Student: The target is a DUF6924 domain-containing protein from Deinococcus, possibly just one domain of it: MPFTLPEPDDLTSLLVRTDYSDNDSWQTALAAATAPVQLAEMPTPFVARFTIVEHADYDGLSIAALSAALHDSALNELFVVDKVSTTEEEHTLLVVHVDEADGGAIHSFRVSPEYAWAVQNNLCLANMDFQEFAVNVDRDGVYRGGSTPTSSDGA

The starting nanobody is: QVQLVESGGGLVQAGGSLRLSCAASGRGFSTFGMAWFRQAPGKEREFVAAVSLLGEPDYADSVKGRFTISRDNAKNTVFLQMNSLKPEDTAVYYCAALVLELGPGPHKFRLYWGQGTQVTVSS

Folding the sequences together gives this model.
């Protein structure tokens, strides 16, 4: 039977685990993505809210497979903890979207865990579009808040 | 540029109610967290209430059960319904918003503050 996405809990986004090689690395990546973020004088931290999707059959699912499942669902996007998330020190998340928009639309980008809350909160409520984040990724394809690089930035 | 404009302050008797509002205006931005702070004369500014983009509220202990924060994401507006007001609630109330400015050039999260609105609760 085809891969089928569950309904997320209220005000959460789905976070799909696709790397099952090391449970400790998974827990580390998950903890990074859900860590509260304290900004400026805002005393209440910001946090991404996820419904966790785990199943042994999801190990190594491709973006194509995730996109197909998303297309067959009522959801607009999902978050993924994949092998990049678990093995690289930054623990970036993959964000996947399927859109009926014309060609040129970006179907995935990566987000640093420090900014996962911003992406999740806005997409969950359709307050910002997937593309509004995707076009603001750094040169390496990772969204880090659209921060200004150092003065050495040749962009 | 983003501007936060508060309204709804005034003079009220103890036990009364007021509703504050704060609208973010400008071009090319998105609001994330919005909050109310207050400052009484001779005191430091203190947290009152905050609401996430998801509508999740948080309150200072001194106002729990009496104040309700809410927001209208389409209008970038936050509200503070203040009930059962006490003289110790007298202060200038400031709106704050964590904003992402969109458009050409570097994108940054910036914390913006309103000008404040006076709330005076007489005994």

Tutor: All structures and binding changes here are a model's predictions, not observations.

Student: Numbering each chain sequentially, the first step is L111M in CDR3. What does it do?

Tutor: Binder Leu111 rests against the target's Ala40, Glu41 and Met42. The variant ranks far better and becomes the working design. Methionine keeps the same partners, so the contacts alone don't explain the gain; its longer, flexible chain may fit this loop more closely.

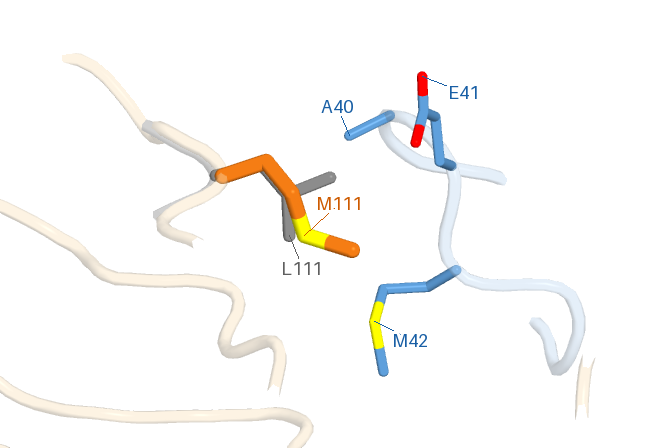
L111M by target Ala40, Glu41 and Met42, with the old side chain gray, the new one orange and the target blue. Each close-up shows one of several predicted models, with close polar atoms joined by dashes; the text goes by what most predictions agree on, which may be fewer bonds.

Student: What about F32L in CDR1 with G105N in CDR3?

Tutor: Phe32 sits on target Trp117, Ala118 and Asn122, while Gly105 has no stable partner. The calculation strongly favors the pair, and both are kept. Leu32 retains Trp117, Asn105 grazes target Asn136, and binder Phe109 now reaches Ala118. A smaller residue at 32 may let the loops settle, though neither change can be credited alone.

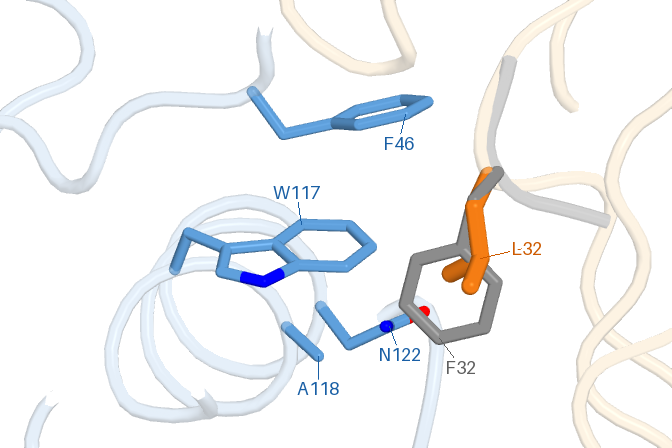
F32L near target Trp117, Ala118 and Asn122.

Student: And P106D in CDR3?

Tutor: Pro106 lies against target Ser147 and Pro149. The variant ranks about level, so proline stays. Asp106 makes a backbone hydrogen bond to target Asn136, and binder Phe109 picks up Leu39, perhaps just offsetting the proline's lost packing.

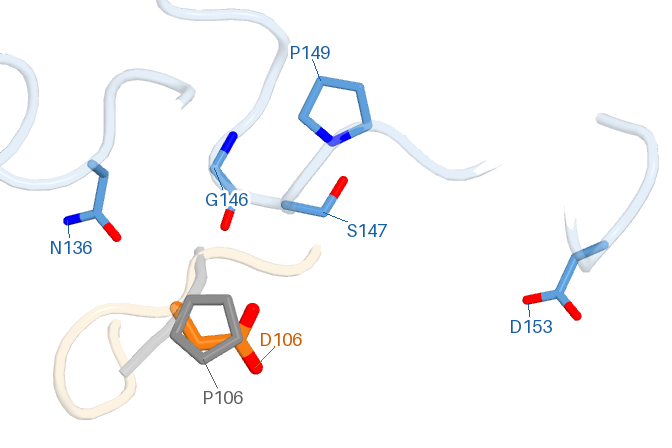
P106D near target Asn136, Ser147 and Pro149.

Student: How does L32R fare?

Tutor: Leu32 leans on the target's Trp117. Arginine gives a much poorer predicted binder and is dropped. The model cannot place this variant reliably, so its contacts are unknown. A long, charged side chain plausibly fits badly in this hydrophobic spot.

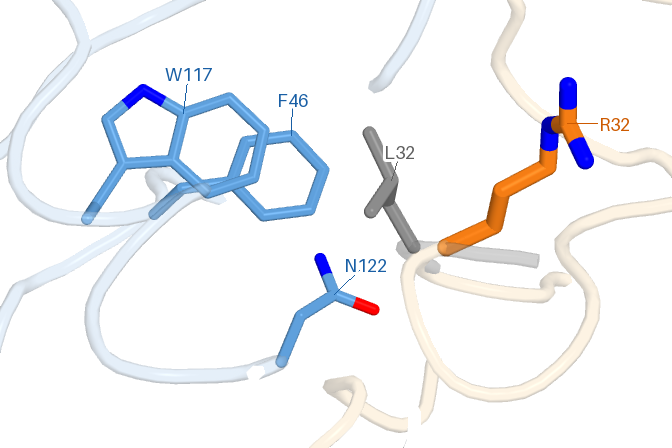
L32R, laid onto the earlier design's pose, near target Phe46, Trp117 and Asn122.

Student: What happens with M34F in CDR1 and L54H in CDR2?

Tutor: Met34 only brushes target Met42, while Leu54 nestles against Arg49, Asn121 and Leu125. Together they rank far worse and are discarded. No trustworthy binding arrangement emerges. Histidine may be too polar for leucine's place, or phenylalanine may crowd the nanobody's core, where position 34 usually points.

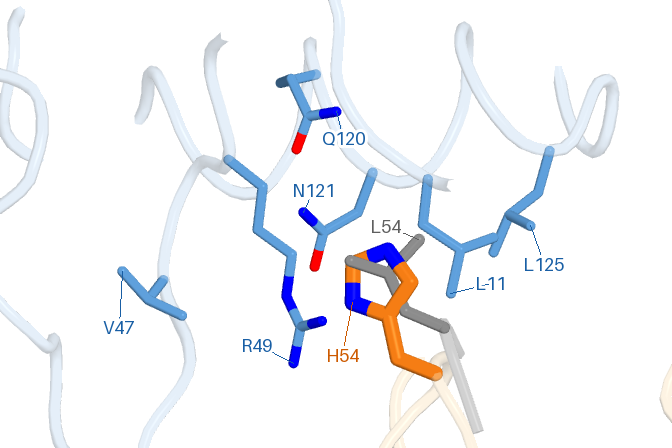
L54H near target Arg49, Asn121 and Leu125.

Student: Next, A97T and L100F, both in CDR3?

Tutor: Ala97 is marginally in touch with target Met42, and Leu100 covers Met128. This pair is heavily disfavored by the calculation, so neither stays. Phe100 still meets Met128, but Thr97 has no lasting contact. Binder His107 loses Phe133 and its hydrogen bond to Tyr143, and binder Asp58 loses its packing on Thr44. The added bulk may displace neighboring residues.

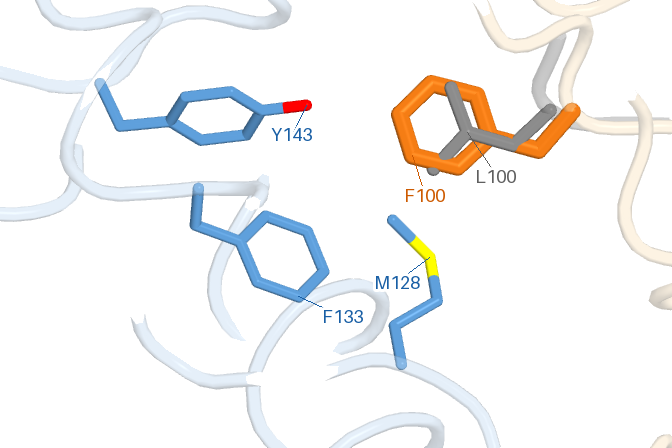
L100F near target Met128, Phe133 and Tyr143.

Student: What of H107S with M111V?

Tutor: In CDR3, His107 lies among target Glu132, Phe133, Asn136 and Tyr143, hydrogen bonding to the last two. Met111 rests on Glu41 and Met42. The result is a far poorer predicted binder, and both changes are rejected. Ser107 merely skims Asn136, Gly145 and Gly146, while Val111 keeps only Glu41. Both replacements seem too short, though their shares of the loss are unknown.

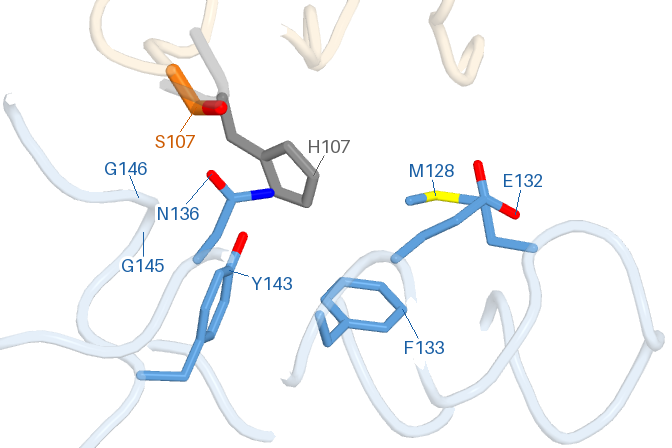
H107S near target Glu132, Phe133, Asn136 and Tyr143.

Student: And L100N with L102F?

Tutor: Both CDR3 leucines touch target Met128, and Leu102 also meets Glu132. The variant ranks much worse and is set aside. Asn100 hardly reaches Met128, and Phe102 holds it but loses Glu132. Binder Ser30 gives up hydrogen bonds to Asn122 and Asn127, and His107 leaves Phe133. Leucine's shape and greasiness may suit Met128 best, although position 100 is changed only alongside another.

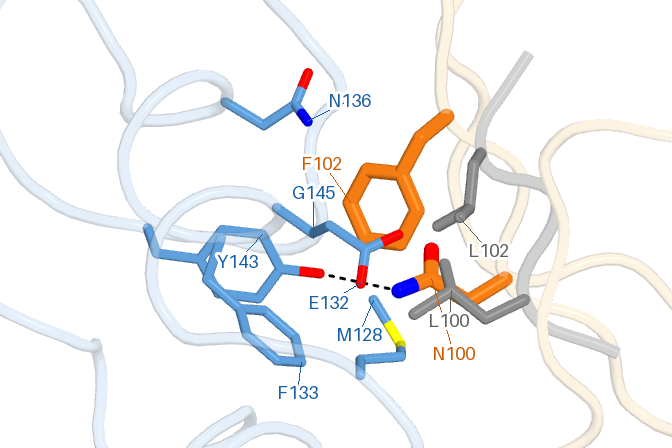
L100N and L102F near target Met128, Glu132 and Phe133.

Student: Back in CDR1, what do L32I and G33K do?

Tutor: Leu32 contacts target Trp117, and Gly33 lightly touches Met42 and Phe46. Predicted binding is essentially unchanged, so the working design stands. Ile32 spans Phe46 and Trp117. Lys33 lies along Met42 and Phe46, hydrogen bonding to Thr44 and the backbone of Thr44 and Pro45. However, binder Leu98 loses Leu39 and Pro106 loses Ser147. Those losses, or the cost of shedding water from lysine, may cancel the gains.

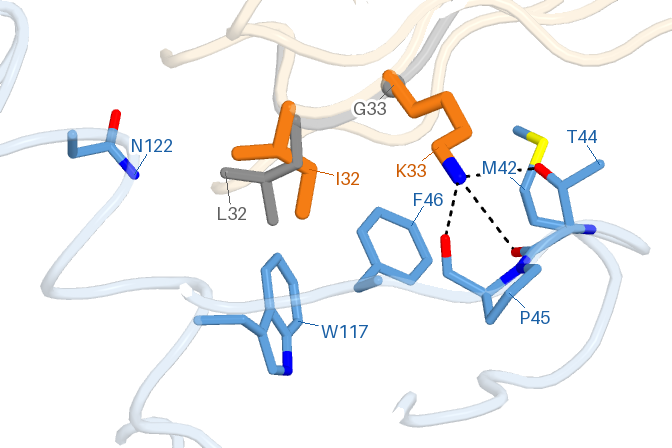
L32I and G33K near target Met42, Thr44, Pro45, Phe46 and Trp117.

Student: How about S30R in CDR1 with S52L in CDR2?

Tutor: Ser30 hydrogen bonds to target Asn122 and Asn127 and touches Met128; Ser52 makes no consistent contact. The pair gives a better predicted binder and becomes the working design. Arg30 keeps Met128, bonds to Asn127's backbone and forms a salt bridge with Glu132. Leu52 settles onto Met42, Thr44 and Phe46. Binder Leu32 gains Phe46 and Leu54 gains Leu11, though Glu56 loses its salt bridge to target Arg49. The new charge pairing, the filled hydrophobic patch or both could be responsible.

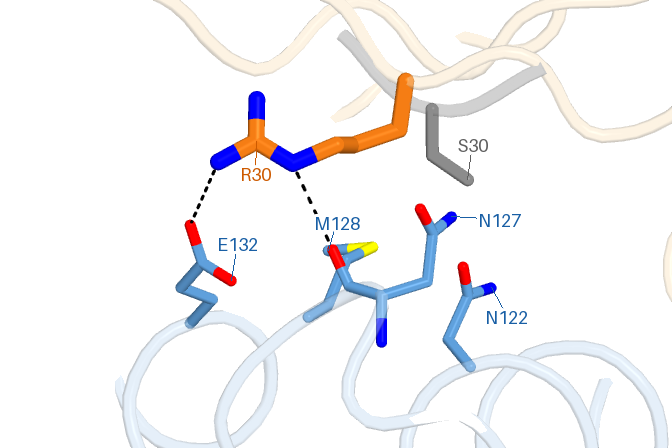
S30R near target Asn122, Asn127, Met128 and Glu132.

Student: What if that is followed by L52I?

Tutor: Leu52 covers target Met42, Thr44 and Phe46. The calculation shows no real preference, and leucine remains. Isoleucine meets the same residues, suggesting that hydrophobic bulk matters here more than branching.

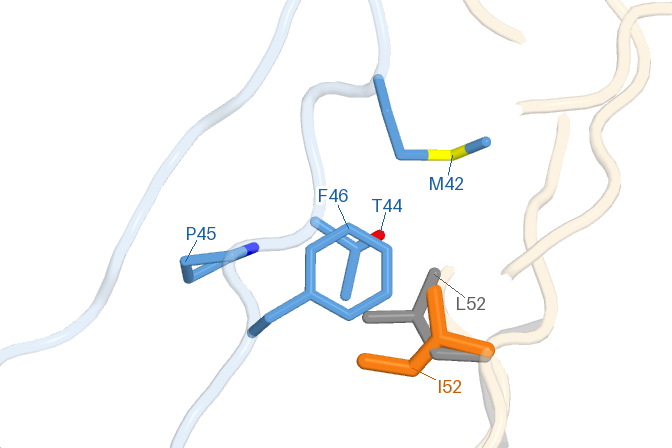
L52I near target Met42, Thr44 and Phe46.

Student: What does K108W do in CDR3?

Tutor: Lys108 just grazes target Gly145. Tryptophan ranks worse and is not kept. It reaches target Tyr115, and framework Phe37 gains Pro43, but binder Pro106 loses Gly146 and His107 loses backbone-mediated hydrogen bonds with Glu132 and Asn136. Accommodating the large ring probably shifts its neighbors.

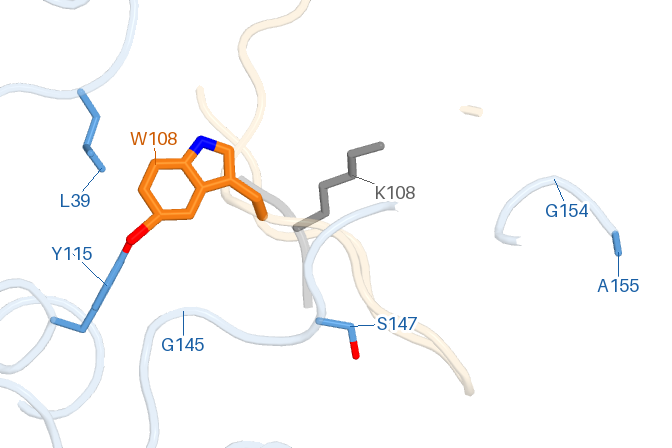
K108W near target Leu39, Tyr115 and Gly145.

Student: And K108R?

Tutor: Starting again from lysine's faint contact with target Gly145, the ranking hardly moves, so lysine stays. Arginine touches Gly145 just as lightly, as might be expected of similar flexible, charged residues at the interface's edge.

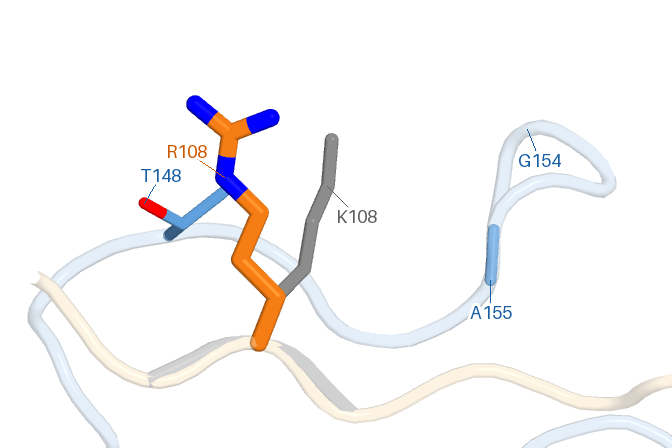
K108R near target Thr148, Gly154 and Ala155.

Student: How do P106N and M111K fare together?

Tutor: Pro106 now sits on target Gly146, and Met111 on Glu41 and Met42. The calculation disfavors the pair, and neither is adopted. Asn106 keeps Gly146 and adds a backbone hydrogen bond to Asn136. Lys111 forms a salt bridge with Glu41 but leaves Met42, while binder Leu52 also loses Met42 and Trp113 loses Glu41. Since 106 tolerated aspartate earlier, lysine is the likelier cause, its salt bridge perhaps not repaying the lost packing.

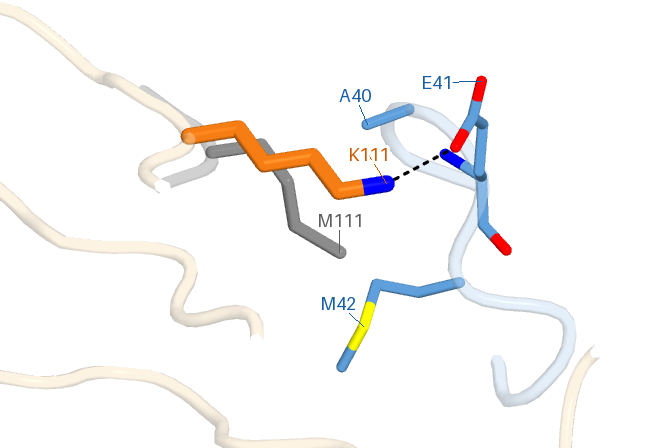
M111K near target Ala40, Glu41 and Met42.

Student: What about G55H in CDR2 with K108R?

Tutor: Gly55 scarcely meets target Arg49, and Lys108 scarcely meets Gly145. This is a poorer predicted binder, so it is dropped. His55 lies on target Thr44 and hydrogen bonds to Pro45's backbone, while Arg108 has no settled partner. Binder Thr31, Phe37 and Ala50 gain contacts, but Asp58 loses its packing on Thr44. K108R alone is neutral, which points to histidine; the turn may need glycine's backbone freedom.

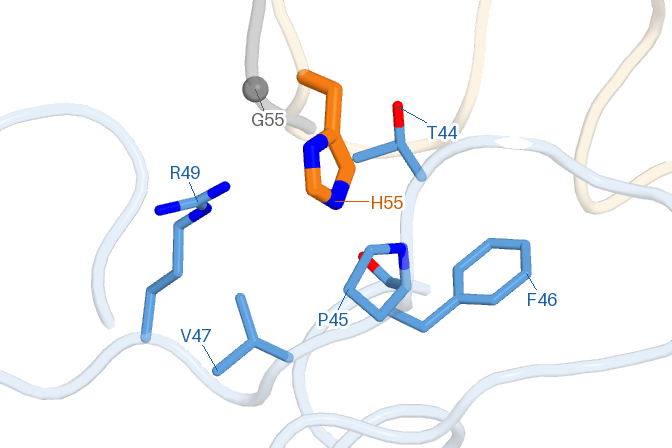
G55H near target Thr44, Pro45 and Arg49.

Student: And R110V in CDR3?

Tutor: Arg110 has no persistent contact with the target. The variant ranks about the same, and arginine is retained. Valine finds no partner either, so this position probably contributes little.

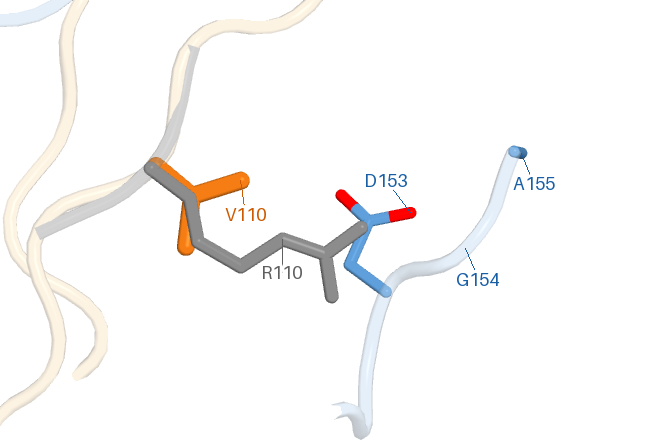
R110V near target Asp153, Gly154 and Ala155.

Student: Which design comes out best overall?

Tutor: The one carrying S30R, F32L, S52L, G105N and L111M. It ranks far better than the start, and its interface is confidently predicted: QVQLVESGGGLVQAGGSLRLSCAASGRGFRTLGMAWFRQAPGKEREFVAAVLLLGEPDYADSVKGRFTISRDNAKNTVFLQMNSLKPEDTAVYYCAALVLELGPNPHKFRMYWGQGTQVTVSS

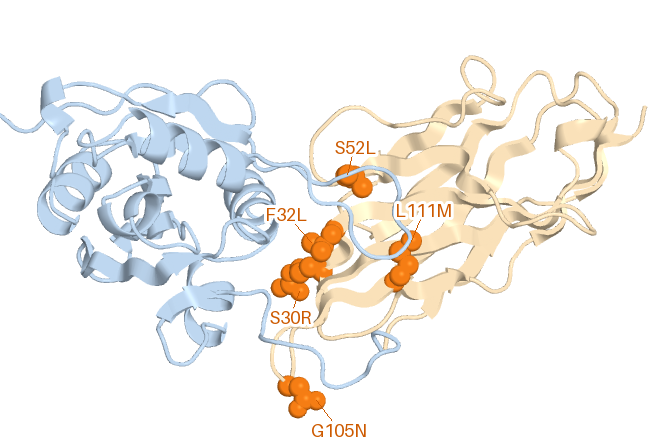
The whole final complex, target pale blue and binder pale orange, with side chains that differ from the start as orange spheres.

Student: So what does this target want from a binder?

Tutor: The predictions favor close, largely hydrophobic packing. On the target loop from Leu39 to Phe46, that means methionine at binder position 111 and leucine or isoleucine at 52, supported by Ala35, Phe47 and Leu98. Around target Trp117, they favor an aliphatic residue at 32 alongside Phe109. Binder Leu53 and Leu54 cover Asn121 and Leu125, and Leu100 covers Met128.

The favored design adds well-placed polar groups: binder Arg30 pairs with Glu132, Asp58 bonds to Thr44, and His107 combines ring packing with hydrogen bonds to Asn136 and Tyr143. Much of this evidence comes from paired changes, so individual contributions remain uncertain.

The predictions argue against arginine at 32 and tryptophan at 108, and more tentatively against shortening 107, shortening or charging 111, and replacing Gly55 or the leucines at 54, 100 and 102. Positions 106 and 110 look more tolerant. New contacts seem to improve predicted binding only when they outweigh what they disturb, especially around His107 and the target's Met42.